Nanobody substitutions at a helical face of FliT

The target is the flagellar protein FliT from Pseudoalteromonas: MVDIDGLFVKLDDATKAIEQEEYGKAQEGIVAISELLHAIEQHQWVEHQEKMVRFEQAFRTLLTQVAQAKEQTKDQLGTFRRNTGKLKAYRANL

The starting binder is a nanobody (VHH): DVQLQASGGGSVQAGGSLRLSCVASQNILNMLSMGWYRQVPGSQRERVALIGIYTIDYAGSVEGRFTISRDNAKNSIYLQMNNLKPEDSAVYYCRALFLGVYWGQGTQVTVSS

Folding the sequences together gives this model.
């Protein structure tokens, strides 16, 4: 079971890496977050719906910042867009 | 586009306290992070305190003495600076990260021995 509050901590860590211009470290954090998003169980999406909507907004902003800095980040943004489709579809079925 | 307006600087004796304020022109809930940096002439800006969505991070030299906080209703962050030392003297800048990096104007803090 994924620690949802831990996702926000990882997002903040990746944000700090961007602020320190450590884009490789930020990219590693993005990959880790993406893997955790795939591991979230359906009951967690329901239980934490409001937090997950807020997380999605912040993660999109983070990916946009990194995408503007490096070309490798474009692949991670494409992966994130596919994963957020699951979140939107799940929200629509509630 | 985010505009930031910092205030609260001034002069105090060592051991004293000051509180800096920074007002943002849009909802600070949209920011990935906000925080305070400081700069002494001839040096690079250094991070003092950052507030992310969930976590707070301090430079080691200020940890335990400085406290960053956020008031979402006032679109503001604050830096409470206690037990000030002469080495804390600098121009303090408010910073936000959103779809870019945004800086406020500096506010001077001067700590006398």
């Amino acid at each position: 079971m994924v620690d949802i509050d831990g996702l926000f901590v990882k997002l903040d860590d990746a944000t700090k890496a961007i602020e320190q211009e450590e884009y490789g470290k930020a990219q590693e954090g993005i990959v880790a977050i993406s893997e955790l998003l795939h591991a979230i169980e359906q009951h967690q999406w329901v239980e934490h719906q409001e937090k997950m909507v807020r997380f999605e907004q912040a993660f999109r902003t983070l990916l946009t910042q990194v995408a503007q800095a490096k070309e490798q980040t474009k692949d991670q943004l494409g992966t994130f867009r596919r994963n957020t489709g699951k979140l939107k579809a799940y929200r629509a079925n509630l | 586009d985010v505009q930031l307006q910092a205030s609260g600087g001034g002069s105090v004796q060592a051991g004293g306290s000051l509180r800096l304020s920074c007002v943002a022109s849009q909802n600070i809930l949209n920011m990935l992070s906000m925080g305070w940096y400081r700069q002494v002439p001839g040096s690079q800006r250094e991070r003092v305190a950052l507030i992310g969505i969930y976590t707070i991070d301090y430079a080691g030299s200020v940890e335990g003495r400085f406290t960053i906080s956020r008031d979402n209703a006032k679109n503001s962050i604050y830096l409470q600076m206690n037990n000030l030392k002469p080495e804390d003297s600098a121009v303090y800048y408010c910073r936000a990260l959103f779809l870019g990096v945004y800086w406020g104007q500096g506010t001077q803090v001067t700590v006398s021995s």

The site lies on FliT's helices. The binder's CDR2 meets target Asp5, Phe8, Asp12 and Lys16, while CDR1 and CDR3 reach target Glu19 and the stretch from Ala58 to Gln65. Numbering is sequential along each chain and follows no antibody scheme.

All structures and binding outcomes here come from computation, and none has been measured. Each step makes substitutions in the best design so far and is judged against it.

Step 1. What does Tyr54Phe in CDR2 do?

Result: Predicted binding is greatly reduced. The tyrosine rests against target Asp5 and Phe8 and hydrogen-bonds to Asp5, whereas the variant cannot be placed reliably. Phenylalanine lacks only the hydroxyl, which suggests that the bond to Asp5 is an important anchor.

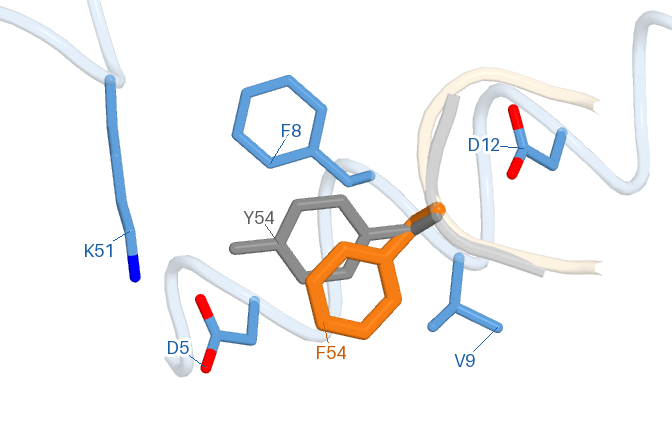
Tyr54Phe near target Asp5, Phe8 and Asp12, with the old side chain gray, the new one orange and target residues blue. The close-ups each come from a single predicted structure, whose polar contacts are dashed; only those that persist from model to model count as bonds in the text.

Step 2. How does Asp57Tyr in CDR2 fare?

Result: It is predicted to weaken binding sharply. The aspartate lies against target Lys16, and with tyrosine no dependable complex emerges. A small acid probably suits that positive neighbor better than a bulky neutral ring.

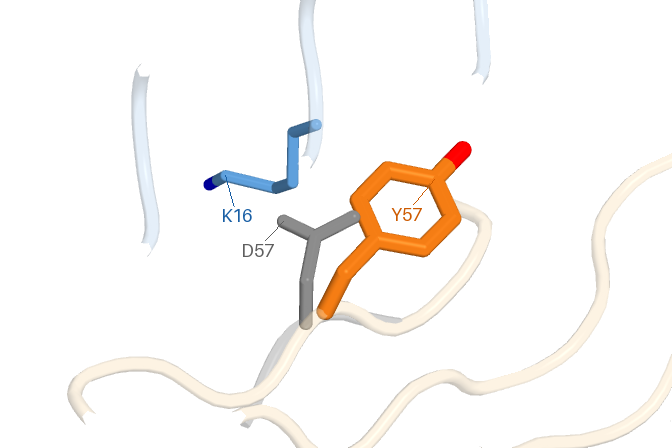
Asp57Tyr overlaid on the earlier pose, beside target Lys16.

Step 3. What if Gly52Val and Ile53Pro in CDR2 join Arg95His in CDR3?

Result: The combination is expected to reduce affinity, and its placement is uncertain. Proline could disrupt the backbone hydrogen bond from binder Ile53 to target Asp12, and histidine is a poor stand-in for arginine's salt bridge to target Glu19. No single substitution can be blamed.

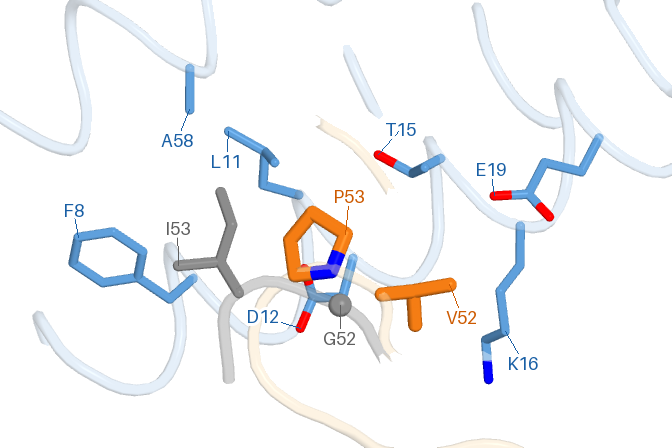
Ile53Pro and Gly52Val overlaid on the earlier pose, near target Phe8, Asp12 and Thr15.

Step 4. What happens with Gly52Ala alone?

Result: It is predicted to strengthen binding greatly. Glycine only grazes target Asp12, while alanine sits against it. Binder Leu50 also gains contact with target Lys16, and binder Thr55 a hydrogen bond to it. The methyl group plausibly fills a gap and steadies CDR2. Gly52Ala is carried forward.

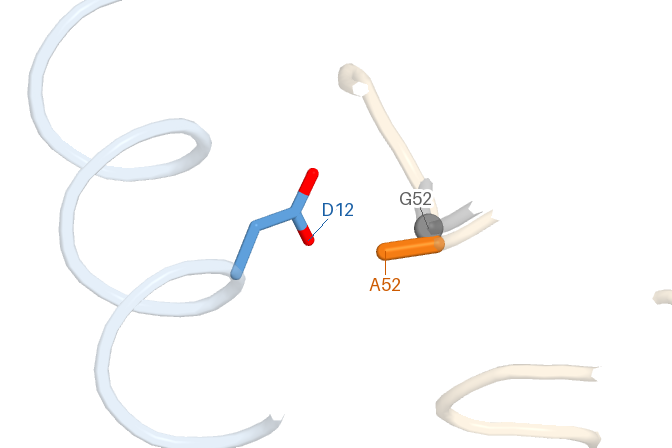
Gly52Ala beside target Asp12.

Step 5. What follows from Ile53Thr in CDR2 with Arg95Gly and Phe98Tyr in CDR3?

Result: Predicted binding is much reduced, with no reliable placement. The original side chains meet target Phe8, Glu19 and Thr61, respectively. Glycine cannot form the salt bridge and threonine offers less nonpolar surface, but their separate costs are unknown.

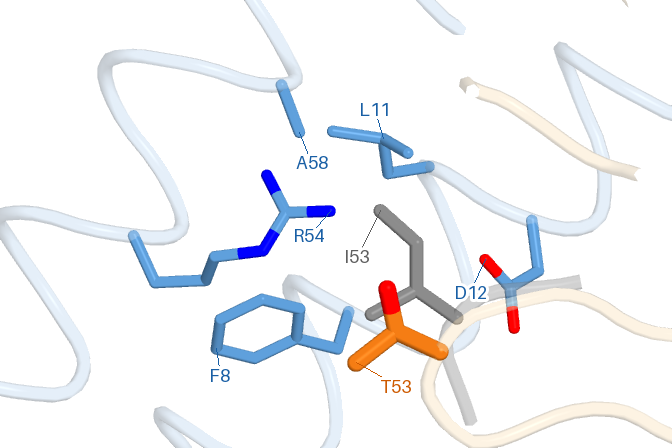
Ile53Thr overlaid on the earlier pose, near target Phe8, Asp12 and Ala58.

Step 6. How do Leu29Ala in CDR1 and Ala52Lys and Asp57Ser in CDR2 act together?

Result: They are predicted to diminish binding severely, leaving the complex unresolved. Beforehand, binder Leu29 makes a backbone hydrogen bond with target Arg54, Ala52 touches target Asp12, and Asp57 forms a salt bridge with target Lys16. Removing that acid while adding a positive charge nearby may be unfavorable, though neither change is isolated.

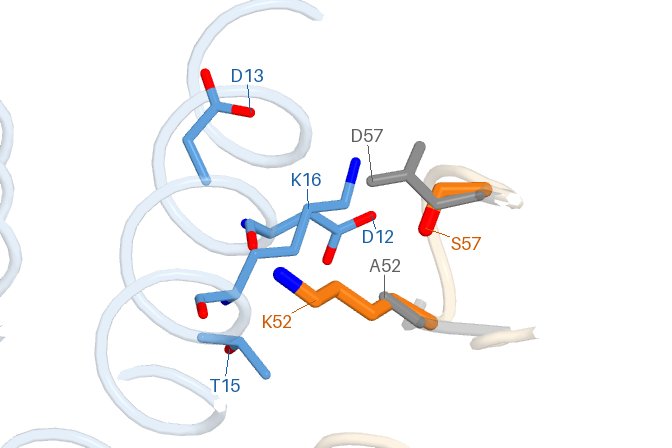
Ala52Lys and Asp57Ser overlaid on the earlier pose, near target Asp12 and Lys16.

Step 7. What is the effect of Leu97Val in CDR3?

Result: This is expected to reduce affinity. Leucine contacts target Gln65, whereas the shorter valine meets target Glu19. Binder Leu99 gains contact with target Thr61, but that apparently does not compensate for the altered packing.

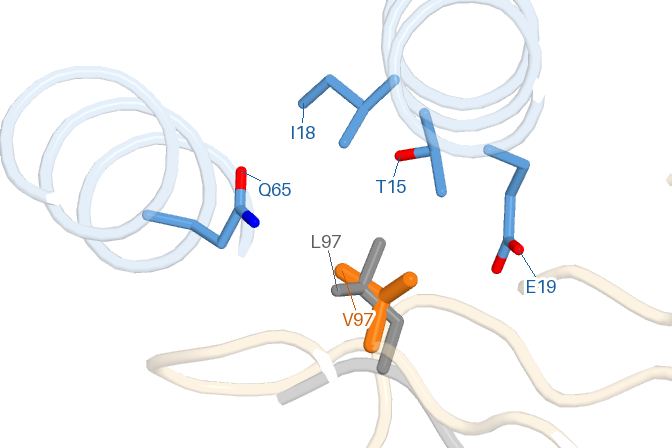
Leu97Val among target Thr15, Ile18, Glu19 and Gln65.

Step 8. What about Asn30Leu in CDR1 with Ile53Phe and Tyr54Phe in CDR2?

Result: The set is predicted to weaken binding greatly, and no trustworthy pose appears. Binder Asn30 has no consistent contact to lose, while Ile53 and Tyr54 both lie against target Phe8. Given step 1, losing the tyrosine hydroxyl could suffice, so little can be said of the other substitutions.

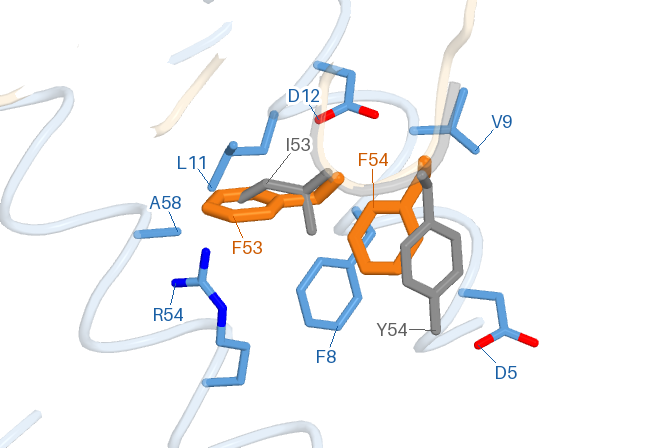
Tyr54Phe and Ile53Phe overlaid on the earlier pose, near target Asp5, Phe8 and Asp12.

Step 9. How does the design respond to Thr55Leu in CDR2?

Result: Predicted binding is sharply reduced. Threonine hydrogen-bonds to target Asp12 and Lys16, in addition to a backbone bond with Asp12. The variant has no settled position, probably because leucine puts nonpolar bulk where a small hydroxyl-bearing side chain serves charged partners.

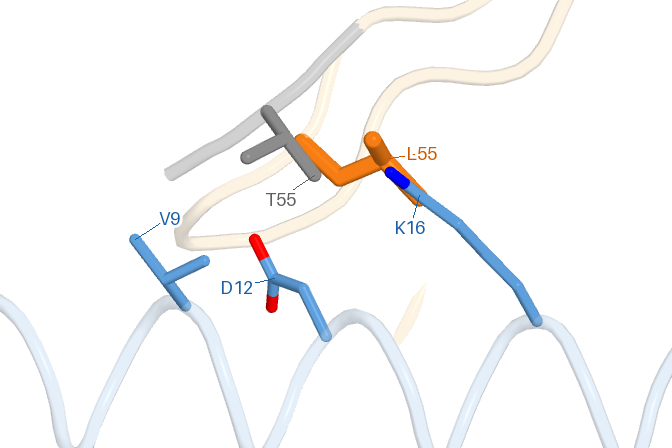
Thr55Leu overlaid on the earlier pose, near target Val9, Asp12 and Lys16.

Step 10. What does Leu32Val in CDR1 bring?

Result: It is expected to reduce affinity substantially. Leucine nestles against target Ala58, Thr61 and Leu62, while valine gives up Leu62 and touches Thr15. Binder Asp57 loses its salt bridge, and binder Phe98 and Leu99 lose their packing against target Thr61 and Thr64, although CDR3 makes other contacts with Thr61. Leucine's longer reach seems to seat the surrounding interface.

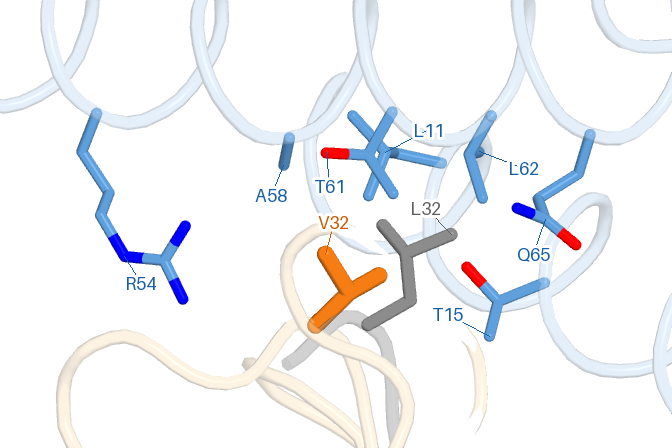
Leu32Val among target Thr15, Ala58, Thr61 and Leu62.

Step 11. What happens with Ala52Tyr in CDR2?

Result: Predicted binding is improved. Alanine reaches only target Asp12, but tyrosine also lies along Thr15, Lys16 and Glu19 and hydrogen-bonds to Glu19. That broader coverage appears to outweigh the loss of binder Tyr37's bond to Glu19 and of the contacts that binder Leu50 and Thr55 make with Lys16. Ala52Tyr is carried forward.

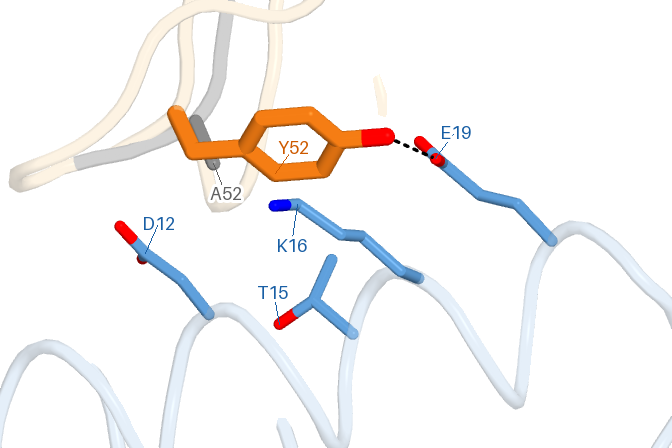
Ala52Tyr with target Asp12, Thr15, Lys16 and Glu19.

Step 12. What comes of Leu32Phe, Tyr54Glu and Phe98Tyr, one in each CDR?

Result: Together they are predicted to diminish binding greatly, and the binder cannot be positioned with confidence. Glutamate replaces the ring against target Phe8 with a negative charge near target Asp5. The other substitutions add bulk around target Thr61. Repulsion and crowding are both plausible, but cannot be separated here.

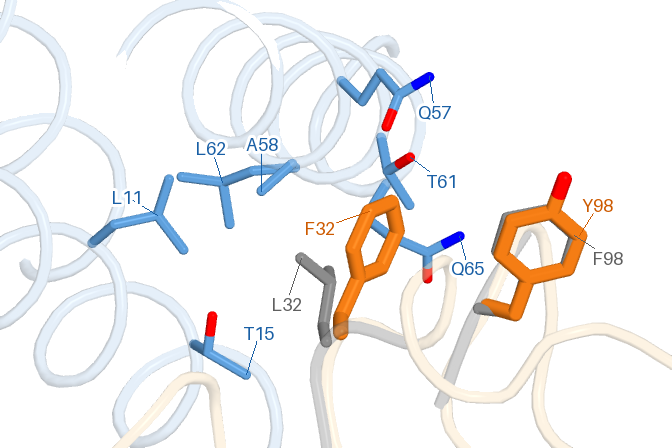
Leu32Phe and Phe98Tyr overlaid on the earlier pose, near target Ala58, Thr61 and Leu62.

Step 13. How does Gly100Glu in CDR3 fare?

Result: Predicted binding is essentially unchanged. Glycine brushes target Gln65, and glutamate only skims Gln65 and Gln68, suggesting a tolerant edge of the interface. Binder Thr55 regains its bond to target Lys16 and binder Leu97 meets target Gln65, without clear benefit. The substitution is not kept.

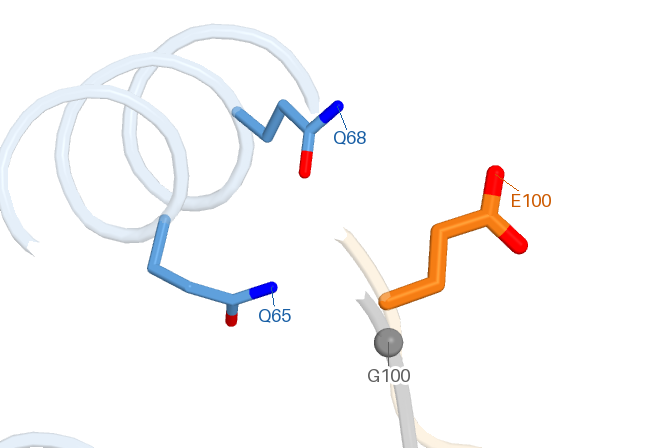
Gly100Glu near target Gln65 and Gln68.

Step 14. And Leu99Ile, next door in CDR3?

Result: Expected affinity stays about the same. Both isomers rest against target Thr64, so their branching seems to matter little here. The best design so far keeps leucine.

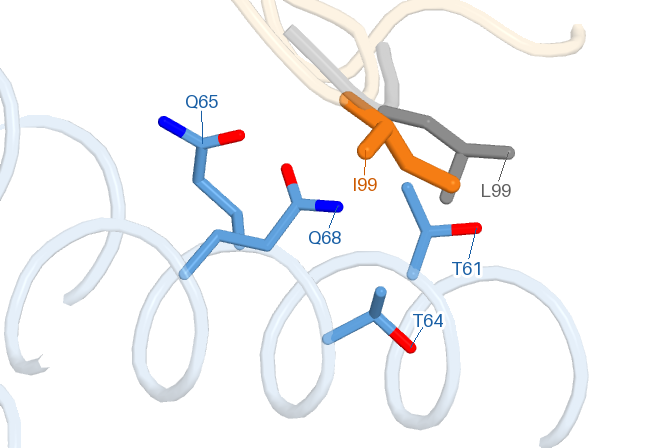
Leu99Ile near target Thr61, Thr64 and Gln65.

Step 15. What if Asn30Arg and Met31Phe in CDR1 accompany Ile53Gln in CDR2?

Result: The set is expected to enhance affinity. Glutamine preserves isoleucine's contacts with target Phe8, Ala58 and Asp12, and adds side-chain and backbone hydrogen bonds with target Arg54. Binder position 30 remains marginal, and 31 has no consistent contact before or after. The new bonds are the likeliest explanation, although no variant isolates them. All three substitutions are carried forward.

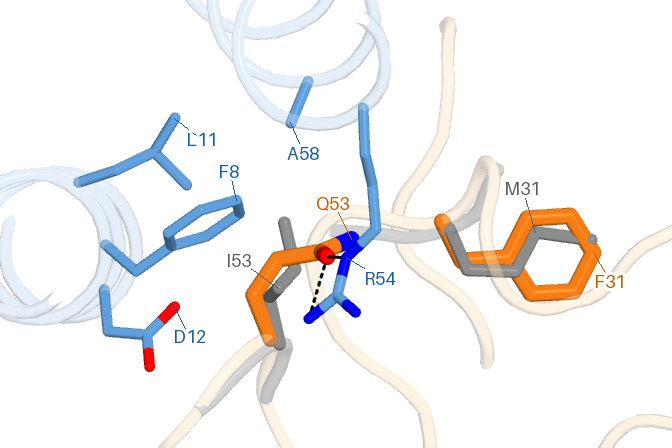
Ile53Gln and Met31Phe with target Phe8, Asp12, Arg54 and Ala58.

Step 16. What does Arg95Tyr in CDR3 do?

Result: It is predicted to weaken binding severely. Arginine's salt bridge to target Glu19 disappears, and the binder adopts another pose, with tyrosine against target Glu56 and Arg60 and hydrogen-bonded to Glu56. This single substitution suggests that the charge pair helps hold the binder at its original site.

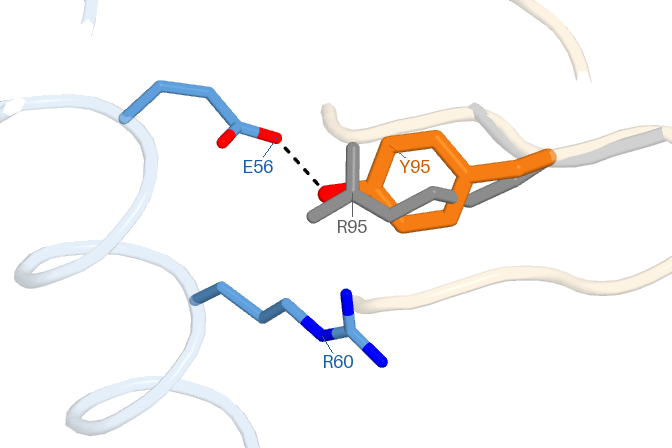
Arg95Tyr near target Glu56 and Arg60, with the earlier binder overlaid on the variant's pose.

Step 17. How do Arg30Asn, Tyr52Leu and Phe98Arg, spread across the CDRs, combine?

Result: Predicted binding is greatly reduced. The binder shifts, giving up the ring contacts along target Asp12 to Glu19 and at Thr61. Leucine now meets target Ser34 and Phe59, asparagine makes a backbone bond with target Arg60, and the new arginine sits near that same positive residue. Lost aromatic packing and charge repulsion may both contribute.

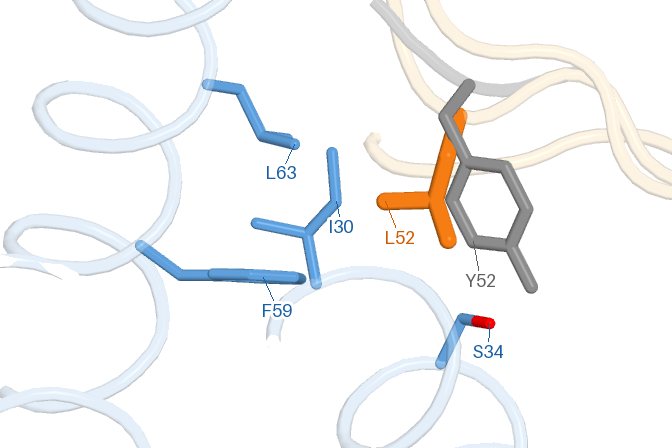
Tyr52Leu near target Ser34 and Phe59, with the earlier binder overlaid on the variant's pose.

Step 18. What is the effect of Gln53Arg in CDR2?

Result: It is expected to reduce affinity sharply. Glutamine fits against target Phe8 and Ala58 and bonds to target Arg54, whereas arginine lands on target His38 and Trp45 in a different pose. A longer, positive side chain is probably hard to accommodate beside Arg54.

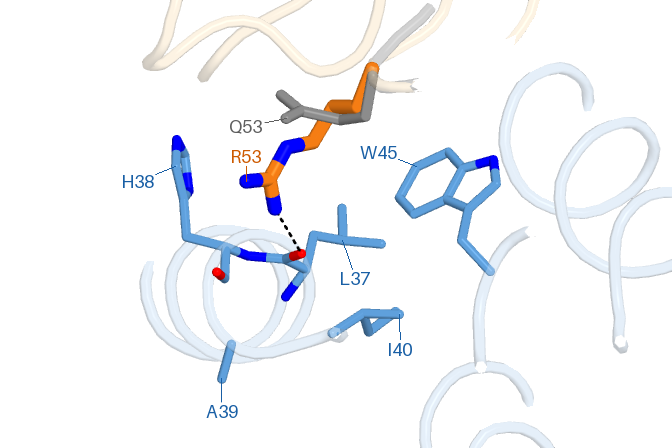
Gln53Arg near target His38 and Trp45, with the earlier binder overlaid on the variant's pose.

The best design overall comes from step 15. It differs from the start by Asn30Arg, Met31Phe, Gly52Tyr and Ile53Gln, and its predicted binding is greatly improved, with a confidently modelled interface.

Its sequence is: DVQLQASGGGSVQAGGSLRLSCVASQNILRFLSMGWYRQVPGSQRERVALIYQYTIDYAGSVEGRFTISRDNAKNSIYLQMNNLKPEDSAVYYCRALFLGVYWGQGTQVTVSS

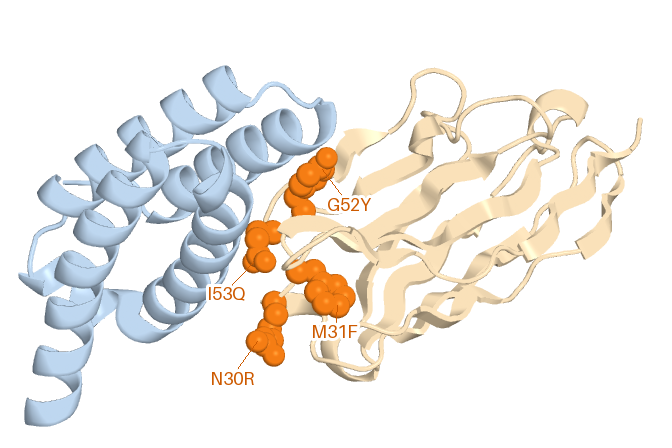
The whole final complex, with the target pale blue, the binder pale orange and side chains that differ from the start as orange spheres.

Against this face of FliT, the predictions favor a CDR2 that combines close packing with hydrogen bonds. At binder position 52, alanine improves on glycine, and tyrosine does better still, reaching target Glu19. Position 53 suits glutamine beside target Phe8 and Arg54, though that evidence comes from a combined step. Position 54 favors tyrosine with its hydroxyl for target Asp5, 55 a small polar threonine for target Asp12 and Lys16, and 57 aspartate over tyrosine.

Elsewhere in the binder, they favor leucine at 32 to reach target Leu62, arginine at 95 to pair with target Glu19, and leucine over valine at 97. Binder Ser33 bonds to target Glu19 and binder Phe98 covers target Thr61, but neither is tested alone, while positions 99 and 100 tolerate the substitutions tried. The changes predicted to be worth avoiding are removing the hydroxyls at 54 and 55, shortening the leucines at 32 and 97, giving up the charge at 95, and placing arginine at 53.